# Fitting an antibody to a CpXC domain

How does an antibody cover a surface where arginines and glutamates lie among nonpolar side chains and exposed backbone? Polar groups need new partners when they lose contact with water, while nonpolar groups need a close fit. This is the problem posed by a site spanning strands, loops and helix on a CpXC domain-containing protein from a Chloroflexota bacterium.

Target sequence: MRRESTRVVCGFGHQFETSVYRSANVTRAPELRQAIVSGQFNLTICPVCANESYADVPFLYHDTETSLRVWVYPDRNRHAREEILAKIRRAAVIVNTVLPTDRSGPELIFGLDELRDLIA

Starting antibody Fv: VH: EVQLVESGAEVKKPGASVKVSCKASGYTFTDYFLHWVRQAPGQRLEWMGWIHPGAGKAKYSQKFQDRVTITRDTSASTAYMELSSLRSEDTAIYYCARLEIYRLPGGIYRLTGDLDYWGQGTLVTVSS VL: QSALTQPASVSGSPGQSITISCTGTSSDIEDYDYVSWFQQHPGKAPKLMLYDVSKRASGVSSRFSGSKSGNTASLTISGLQAEDEADYYCSSDGYGMTFVFGGGTKLTVL

Co-folded model of the target and the binder:
């Protein structure tokens, strides 16, 4: 729902706080879909050197129109796919016992490139 | 005291270019982003772009990216905005403004999006 | 580019309170706490009044306050005075440290 503060390190080692989305409900906020497509989503600017980079944090992409609900994790976490999936499914049971068998698409992907391919 | 002093008013013909300067004083010029914002008569404020003077990097509004160039001279503590291929709708007051950057303990920075000091504005009139 | 929507004008009498609204998208207002308000008198540069939705810039009177609800941010001026007559602009942080401004609201003090 809201942007959350996080600490990032730019490609030249500078630390700064910035606000990032941990969830993108593109049904409620269709502009976020456009930001993902255009490379603007969770884009950060280093206040020291102006280096642009994607804030590579896990977030939930949700689109009720296409029944798509997918977690997007950093590509560096790909090796932990099964562990992350288990955590996602365990958290879903605790919060809500909703197990729709007609859910479209994957539960978990890695990196914005996979997300852009999925929603194209 | 922080001051941003812009160059004087300009009158241009369509198709020409204009270069507005913004001289900064009272702070470390290279540490703060400078933004350019324009205001046509009776119209809203319109963001054009920014420069980070220390890094020499600039970013432009999609609307202006084909016609605007933002530069700086660090030895003169001065930023420049050049707008080319001028049209009558480019008649406006052009402002430079400083973006405040907060520093936190441990060498961590935080941006707030706070344009705290503004130049006096430069009127650019484009008429045939 | 996105734009923030403000009423074109508002008016009030000295001593009254008035509120100026600023409506945007979820990525402009609801999801984000970096909304600023600027005051602009005729012939003058804008002056920062509020930032981070509700924080007053240095030297700004406590008569100026800010809030947000949903996709709408609000500037409230209490104890209205003649010098408050000006144009007021909201802004929010865009992607990549870009800025989105509202269309401005002319406040008239009658």
């Amino acid at each position: 729902m809201r942007r959350e503060s996080t600490r990032v390190v730019c490609g030249f080692g500078h630390q700064f706080e910035t606000s990032v989305y941990r969830s993108a409900n593109v049904t409620r906020a269709p502009e976020l879909r456009q930001a993902i497509v255009s490379g603007q989503f969770n884009l950060t600017i280093c206040p020291v050197c102006a280096n642009e980079s994607y804030a590579d944090v896990p977030f939930l992409y949700h689109d009720t129109e296409t029944s798509l609900r997918v977690w997007v994790y950093p590509d560096r976490n790909r090796h932990a796919r099964e562990e992350i999936l288990a955590k996602i499914r365990r958290a879903a049971v605790i919060v809500n016992t909703v197990l729709p068998t007609d859910r479209s698409g994957p539960e978990l992907i890695f990196g914005l490139d996979e997300l852009r391919d999925l929603i194209a | 005291e922080v001051q941003l002093v812009e160059s004087g008013a300009e009158v241009k013909k369509p198709g020409a270019s204009v270069k507005v300067s913004c001289k900064a004083s009272g702070y470390t010029f290279t540490d703060y982003f400078l933004h350019w914002v324009r205001q046509a008569p009776g119209q809203r404020l319109e963001w054009m772009g920014w420069i980070h003077p220390g890094a020499g990097k600039a970013k432009y509004s999609q609307k202006f990216q084909d016609r605007v160039t933002i530069t700086r001279d660090t030895s003169a503590s001065t930023a420049y905005m050049e707008l080319s291929s001028l049209r009558s709708e480019d008649t406006a007051i052009y402002y430079c403004a400083r973006l405040e950057i907060y520093r936190l303990p441990g060498g961590i920075y935080r941006l707030t999006g706070d344009l705290d000091y503004w130049g006096q504005g430069t009127l650019v009139t484009v008429s045939s | 580019q996105s734009a923030l929507t403000q009423p074109a004008s508002v008016s009030g009498s000295p001593g009254q309170s008035i509120t100026i609204s600023c409506t945007g998208t979820s990525s402009d207002i609801e999801d984000y706490d970096y909304v600023s308000w600027f005051q602009q008198h005729p012939g003058k540069a804008p002056k920062l009044m509020l930032y981070d939705v509700s924080k007053r810039a240095s030297g700004v009177s406590s008569r100026f306050s800010g809030s947000k609800s949903g996709n709408t941010a609000s500037l409230t001026i209490s104890g209205l005075q003649a010098e408050d007559e000006a144009d007021y602009y909201c802004s929010s942080d865009g992607y990549g440290m870009t800025f989105v401004f509202g269309g401005g609201t002319k406040l008239t003090v009658l």

Antibody residues are marked HC for heavy chain or LC for light chain, and unmarked residues belong to the target. Numbering is sequential along each chain, and the CDRs are the antibody's binding loops. Every structure and outcome here comes from computation rather than experiment.

## Round 1: valine in place of HC Ile108, leucine in place of LC Met97

What comes of conservative changes in CDR-H3 and CDR-L3?

The pair is expected to enhance affinity and becomes the running best. HC Val108 lies against Arg7, Gln15 and Phe16 as isoleucine does, and LC Leu97 inherits methionine's contact with Ile45. With the same partners on both sides, the contacts do not explain the gain.

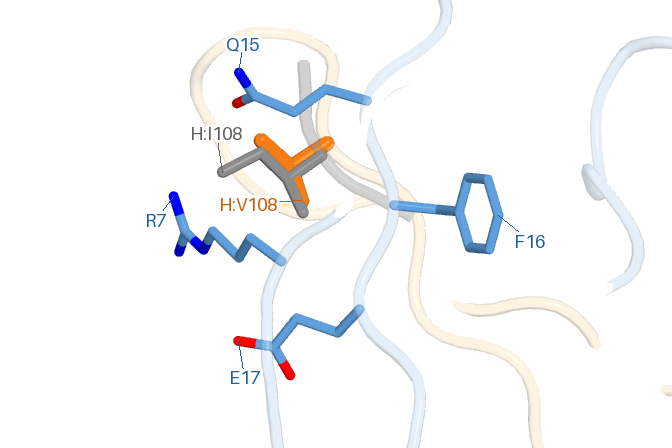
Valine (orange) in place of HC Ile108 (gray), with target Arg7, Gln15, Phe16 and Glu17 (blue). In every panel, a dashed line is a polar contact in that particular model; the text follows the consensus of the predictions, so the two can differ.

## Round 2: threonine in place of HC Val108, tyrosine in place of HC Arg110

How does CDR-H3 respond to two new hydroxyls?

The modelled interface deteriorates sharply. HC Thr108 gives up valine's packing on Arg7 and Phe16 and only grazes Gln15, while HC Tyr110 trades a faint contact with Glu17 for packing on Val48. Threonine resembles valine in shape, so its polarity may be the trouble, although the tyrosine could also contribute.

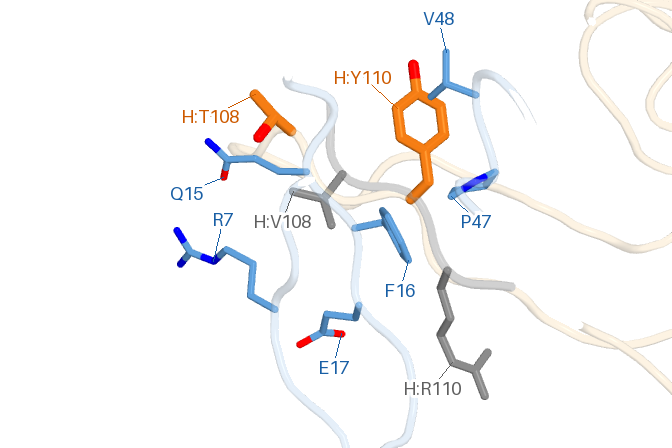
Threonine in place of HC Val108 and tyrosine in place of HC Arg110, with Arg7, Gln15, Phe16, Glu17 and Val48.

## Round 3: phenylalanine in place of HC Lys57, serine in place of HC Lys59, asparagine in place of LC Asp31

What if three charges leave CDR-H2 and CDR-L1?

This variant is far inferior by the score and has no reliable bound pose. In the running best, HC Lys57 hydrogen-bonds to the Ala50 backbone, HC Lys59 forms a salt bridge with Glu52, and LC Asp31 bonds to Tyr21 and the Arg3 backbone. Disturbing any of these could matter.

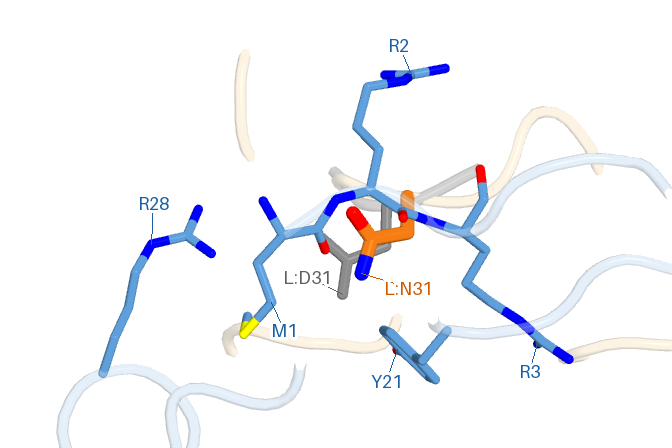
Asparagine in place of LC Asp31, overlaid on the earlier pose, with Met1, Arg3, Tyr21 and Arg28.

## Round 4: glutamate in place of HC Gly107, phenylalanine in place of HC Tyr109, lysine in place of LC Ser26

What follows when CDR-H3 loses a hydroxyl and both it and CDR-L1 gain a charge?

The combination is predicted to be deleterious. HC Phe109 keeps tyrosine's backbone bonds to Gln15 and Glu17 but loses its packing on Pro47. HC Glu107 merely brushes Gln15, and LC Lys26 brushes Met1. Light-chain salt bridges to Arg2 and Arg28 also disappear, so the new charges seem to bring little compensation.

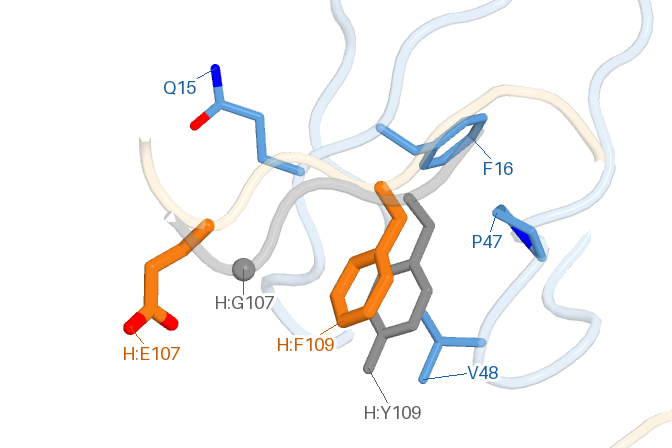
Phenylalanine in place of HC Tyr109 and glutamate in place of HC Gly107, with Gln15, Phe16, Pro47 and Val48.

## Round 5: tryptophan in place of HC His52, tyrosine in place of LC Leu97

How do larger aromatics fare in CDR-H2 and CDR-L3?

They are expected to reduce affinity greatly, and no dependable pose emerges. HC His52 ordinarily bonds to the backbone of Pro47 and Val48, while LC Leu97 rests on Ile45. The added bulk may crowd either spot.

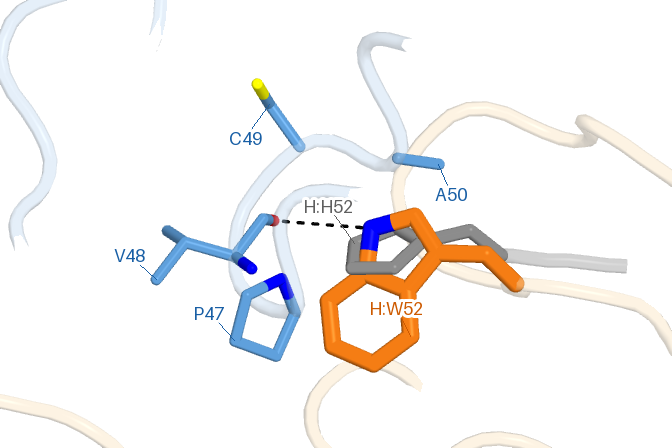
Tryptophan in place of HC His52, with Pro47, Val48, Cys49 and Ala50.

## Round 6: phenylalanine in place of each of HC Lys59, LC Tyr32 and LC Leu97

What does a plain phenyl ring do in three different loops?

The result is predicted to be strongly deleterious. HC Phe59 cannot reproduce lysine's salt bridge and scarcely reaches Glu52. LC Phe32 keeps Arg3 and adds Tyr21, and LC Phe97 still meets Ile45. The missing charge pair is a plausible cause, though LC Tyr95 also loses contact with Ala35.

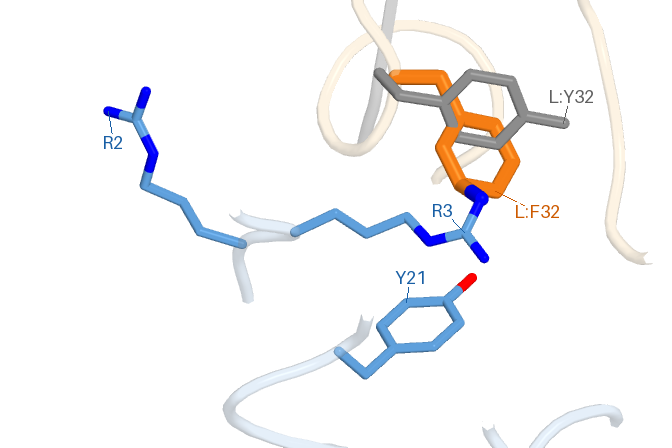
Phenylalanine in place of LC Tyr32, with Arg2, Arg3 and Tyr21.

## Round 7: isoleucine in place of HC Ala55, methionine in place of HC Arg110, glutamate in place of LC Ser26

What about greasier heavy-chain loops with a more acidic CDR-L1?

The modelled interface deteriorates badly, leaving the antibody's placement uncertain. In the running best, HC Ala55 sits against Cys49, HC Arg110 skims Glu17, and LC Ser26 lies near Arg28, Ala29 and Glu31. Crowding at Cys49 or repulsion from Glu31 is possible, but remains conjecture.

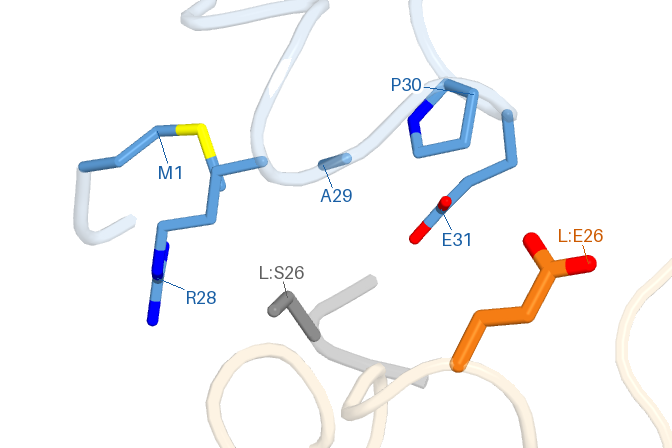
Glutamate in place of LC Ser26, overlaid on the earlier pose, with Arg28, Ala29 and Glu31.

## Round 8: leucine in place of HC Lys57, glutamate in place of LC Tyr32

What happens when CDR-H2 loses a positive charge and CDR-L1 gains a negative one?

The design is inferior by the score. LC Glu32 adds a salt bridge to the existing contact with Arg3, while HC Leu57 stays against Ala50 but loses lysine's bond to its backbone. A new salt bridge is no guarantee of a net gain, perhaps because stripping water from charges is costly.

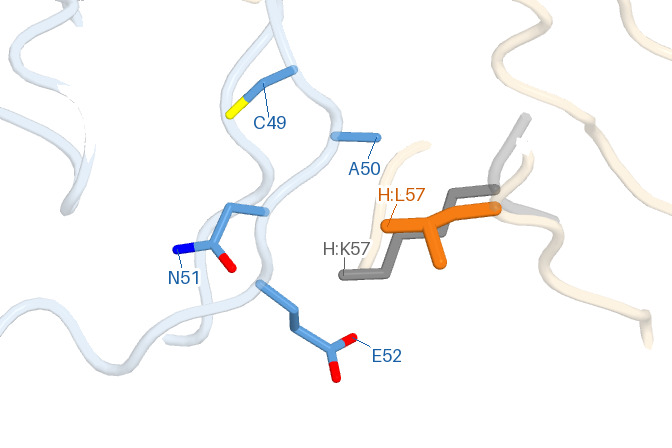
Leucine in place of HC Lys57, with Cys49, Ala50, Asn51 and Glu52.

## Round 9: serine in place of HC Ala55, phenylalanine in place of LC Tyr95

What if CDR-H2 gains a hydroxyl and CDR-L3 loses one?

The modelled interface improves, and both changes enter the running best. Where tyrosine meets Ala35 and Gln40, LC Phe95 also reaches Arg3, Tyr21, Leu32, Phe41 and Asn42. Without its hydroxyl, the ring may settle deeper into this partly nonpolar pocket. HC Ser55 exchanges packing on Cys49 for light contact with Cys49 and Ala50, and its share of the gain is unknown.

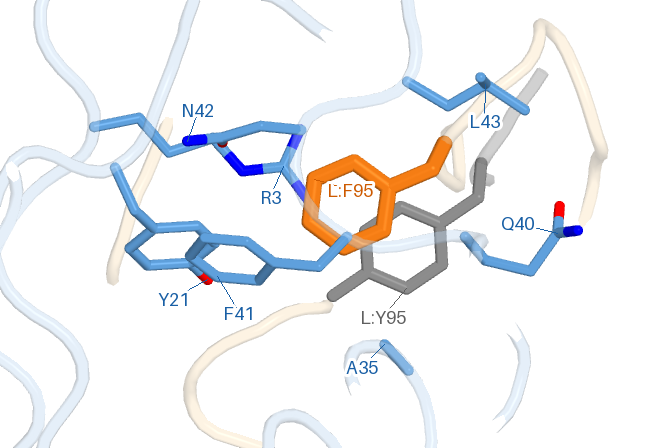
Phenylalanine in place of LC Tyr95, with Arg3, Tyr21, Ala35, Gln40, Phe41 and Asn42.

## Round 10: tryptophan in place of HC His52, methionine in place of HC Leu111

How does the CDR-H2 tryptophan behave alongside a mild CDR-H3 change?

A large reduction in affinity is expected. HC Trp52 lies along Val48, Cys49 and Ala50 but lacks histidine's bond to the Val48 backbone. HC Met111 preserves the contact with Pro47. Elsewhere, HC Trp50 leaves Ala50 and LC Thr25 leaves Glu31, suggesting a disturbance that reaches both chains.

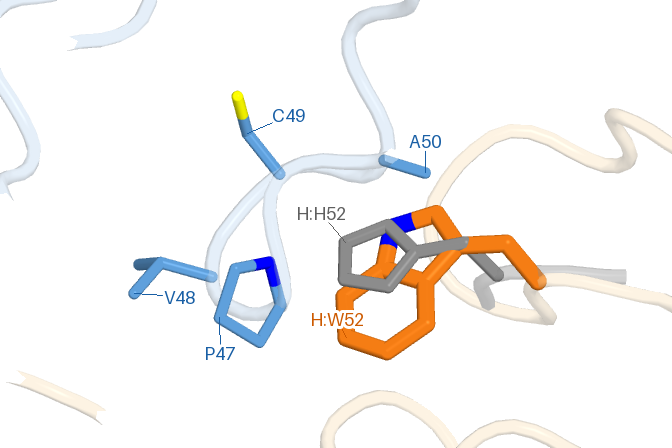
Tryptophan in place of HC His52, beside the target stretch from Pro47 to Ala50.

## Round 11: leucine in place of HC Phe33, tryptophan in place of HC Lys57

What is the effect of removing a ring from CDR-H1 and adding one to CDR-H2?

The pair is predicted to be severely deleterious, with no trustworthy pose to inspect. HC Phe33 normally spans Ile45, Pro47 and Ala50, and HC Lys57 also rests on Ala50. Leucine may cover this nonpolar patch less fully, or tryptophan may not fit beside it.

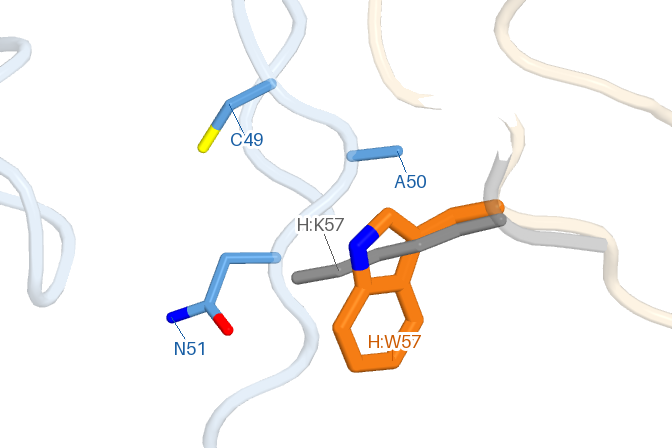
Tryptophan in place of HC Lys57, with Cys49, Ala50 and Asn51.

## Round 12: glycine in place of LC Ser27, arginine in place of LC Leu97

How do a more flexible CDR-L1 and a new charge in CDR-L3 work together?

They are expected to reduce affinity. LC Gly27 loses serine's hydrogen bonds to Glu31, and neighbouring LC Thr25 lets go of that helix residue too. LC Arg97 still contacts Ile45, but isoleucine offers its charge no partner. Either effect could account for the loss.

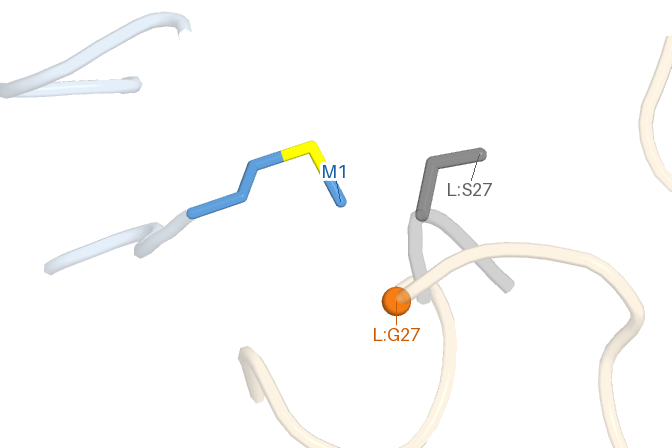
Glycine in place of LC Ser27, with the old binder overlaid on the new pose near Met1.

## Round 13: phenylalanine in place of HC Tyr102, histidine in place of LC Tyr32

What if tyrosines in CDR-H3 and CDR-L1 give way to other rings?

The changes are predicted to be neutral, so the running best stays. Neither ring at HC position 102 holds a steady target contact, and LC His32 lies against Arg3 as tyrosine does. LC Phe95 loses contact with Leu32 at no evident net cost.

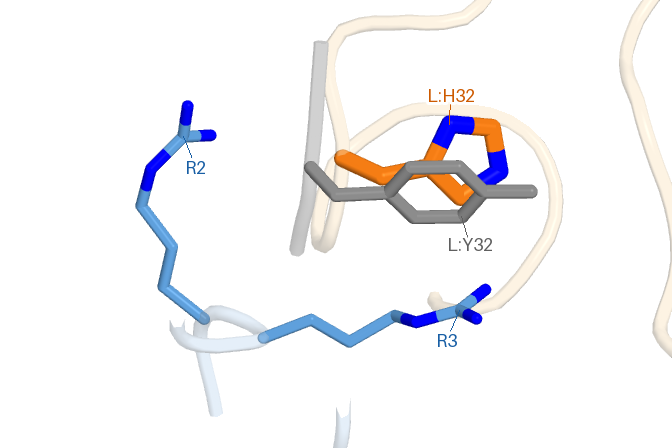
Histidine in place of LC Tyr32, with Arg2 and Arg3.

## Round 14: tyrosine in place of LC Ser26, phenylalanine in place of LC Asp31

How does CDR-L1 take aromatics at two small polar positions?

The modelled interface deteriorates. LC Tyr26 gains firmer contact with Ala29 and Glu31, but LC Phe31 keeps only packing on Tyr21. Aspartate's hydrogen bonds to Tyr21 and the Arg3 backbone are gone, as is its salt bridge with Arg28, and LC Ser27 loosens its hold on Glu31. New contacts here and elsewhere apparently cannot replace that network.

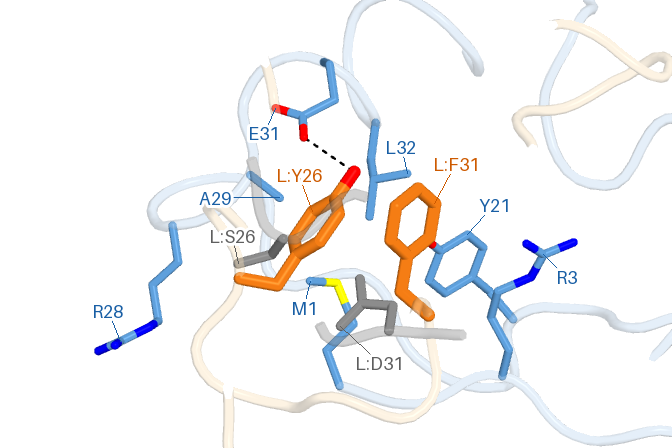
Phenylalanine in place of LC Asp31 and tyrosine in place of LC Ser26, with Arg3, Tyr21, Arg28, Ala29 and Glu31.

## Round 15: asparagine in place of HC His52, tryptophan in place of LC Phe95

What results from a smaller polar group in CDR-H2 and a larger ring in CDR-L3?

By the score this design is far inferior, and its bound arrangement is unresolved. Asparagine may miss histidine's bond to the Val48 backbone, or tryptophan may overfill the pocket that phenylalanine occupies between Tyr21, Ala35 and Phe41.

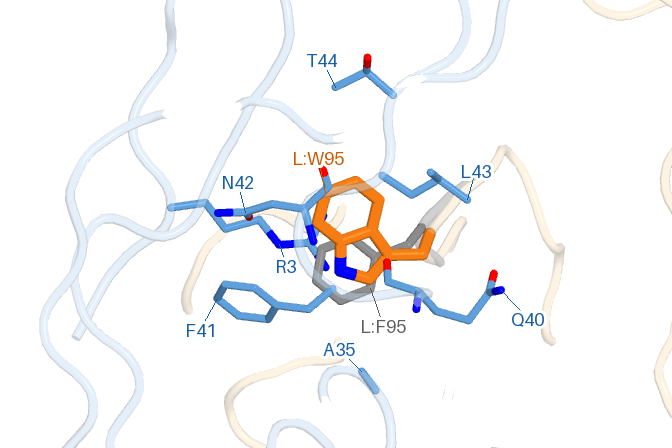
Tryptophan in place of LC Phe95, overlaid on the earlier pose, with Arg3, Ala35, Gln40, Phe41 and Asn42.

## Round 16: leucine in place of HC Tyr102, histidine in place of LC Tyr32, aspartate in place of LC Tyr34

What happens when three tyrosines leave CDR-H3 and CDR-L1?

The set is predicted to be beneficial and becomes the running best. LC His32 retains the contact with Arg3. HC Leu102, like its predecessor, has no lasting target partner, and LC Asp34 gives up a faint touch on Ser19. The comparison with round 13 points to one or both of these last two changes, but the contacts offer no explanation, and LC Asp31 even loses its salt bridge with Arg28.

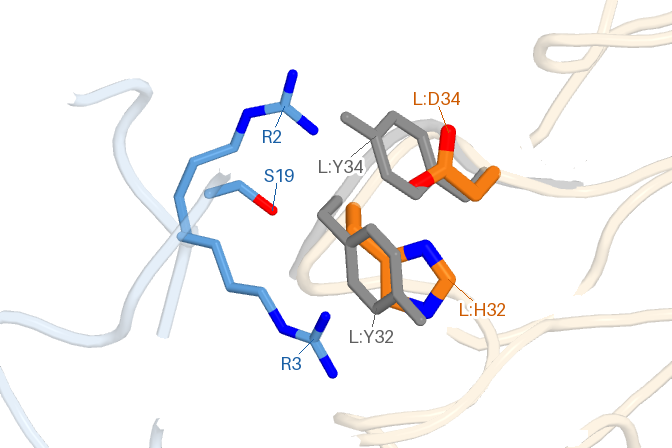
Histidine in place of LC Tyr32 and aspartate in place of LC Tyr34, with Arg2, Arg3 and Ser19.

## Round 17: phenylalanine in place of HC Trp50, alanine in place of HC Ser55

How does CDR-H2 respond to trimming two side chains?

The effect is predicted to be neutral, and neither change is kept. HC Phe50 holds Ile45 but loses Ala50, while HC Ala55 replaces serine's bond to the Cys49 backbone with packing. New hydrogen bonds from HC His52 and LC Gly96 to the target backbone may offset the losses.

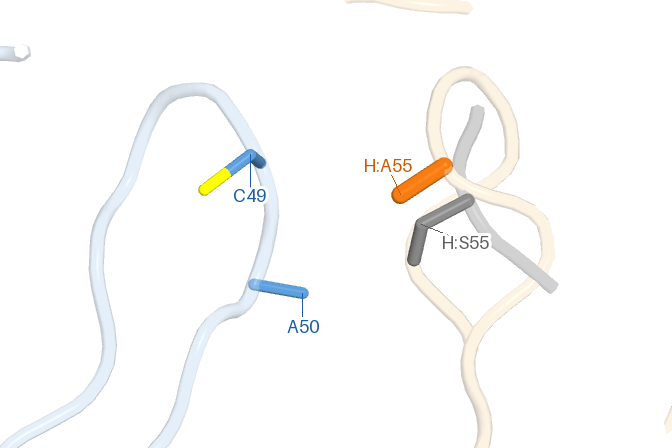
Alanine in place of HC Ser55, with Cys49 and Ala50.

## What does this target want from a binder?

The overall best comes from round 16 and is far superior to the start by the score. It carries HC Ser55, HC Leu102, HC Val108, LC His32, LC Asp34, LC Phe95 and LC Leu97, and its interface is predicted with confidence.

Final sequence: VH: EVQLVESGAEVKKPGASVKVSCKASGYTFTDYFLHWVRQAPGQRLEWMGWIHPGSGKAKYSQKFQDRVTITRDTSASTAYMELSSLRSEDTAIYYCARLEILRLPGGVYRLTGDLDYWGQGTLVTVSS VL: QSALTQPASVSGSPGQSITISCTGTSSDIEDHDDVSWFQQHPGKAPKLMLYDVSKRASGVSSRFSGSKSGNTASLTISGLQAEDEADYYCSSDGFGLTFVFGGGTKLTVL

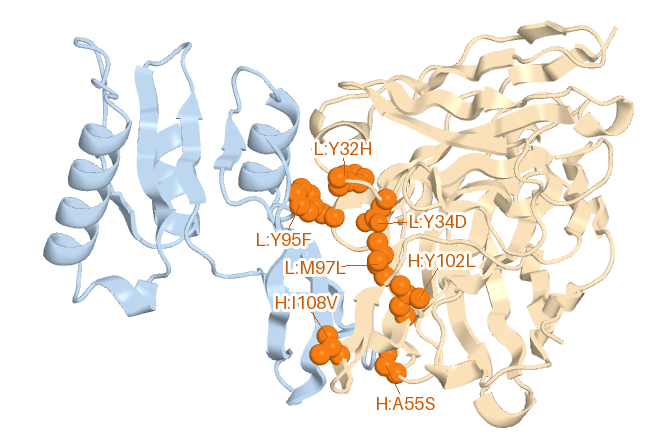
The whole final complex, with the target pale blue, the antibody pale orange and the changed side chains as orange spheres.

Since every round combines changes, preferences at single positions are inferences. The predictions favor closely fitted nonpolar side chains: LC Phe95 in the pocket around Tyr21, Ala35 and Phe41, LC Leu97 on Ile45, HC Val108 beside Phe16, and HC Phe33 and HC Tyr109 over Pro47. Around these, they favor keeping specific polar partners: HC His52 for the Val48 backbone, HC Lys59 for Glu52, LC Thr25 and LC Ser27 for Glu31, and LC Asp31 for Tyr21 and the target's N-terminal backbone.

There appears to be room for serine or alanine at HC 55, tryptophan or phenylalanine at HC 50, and histidine or tyrosine at LC 32. The predictions disfavor designs that replace HC His52, HC Lys57, HC Lys59 or LC Asp31, enlarge LC Ser26, put tryptophan at LC 95, or put an aromatic or arginine at LC 97.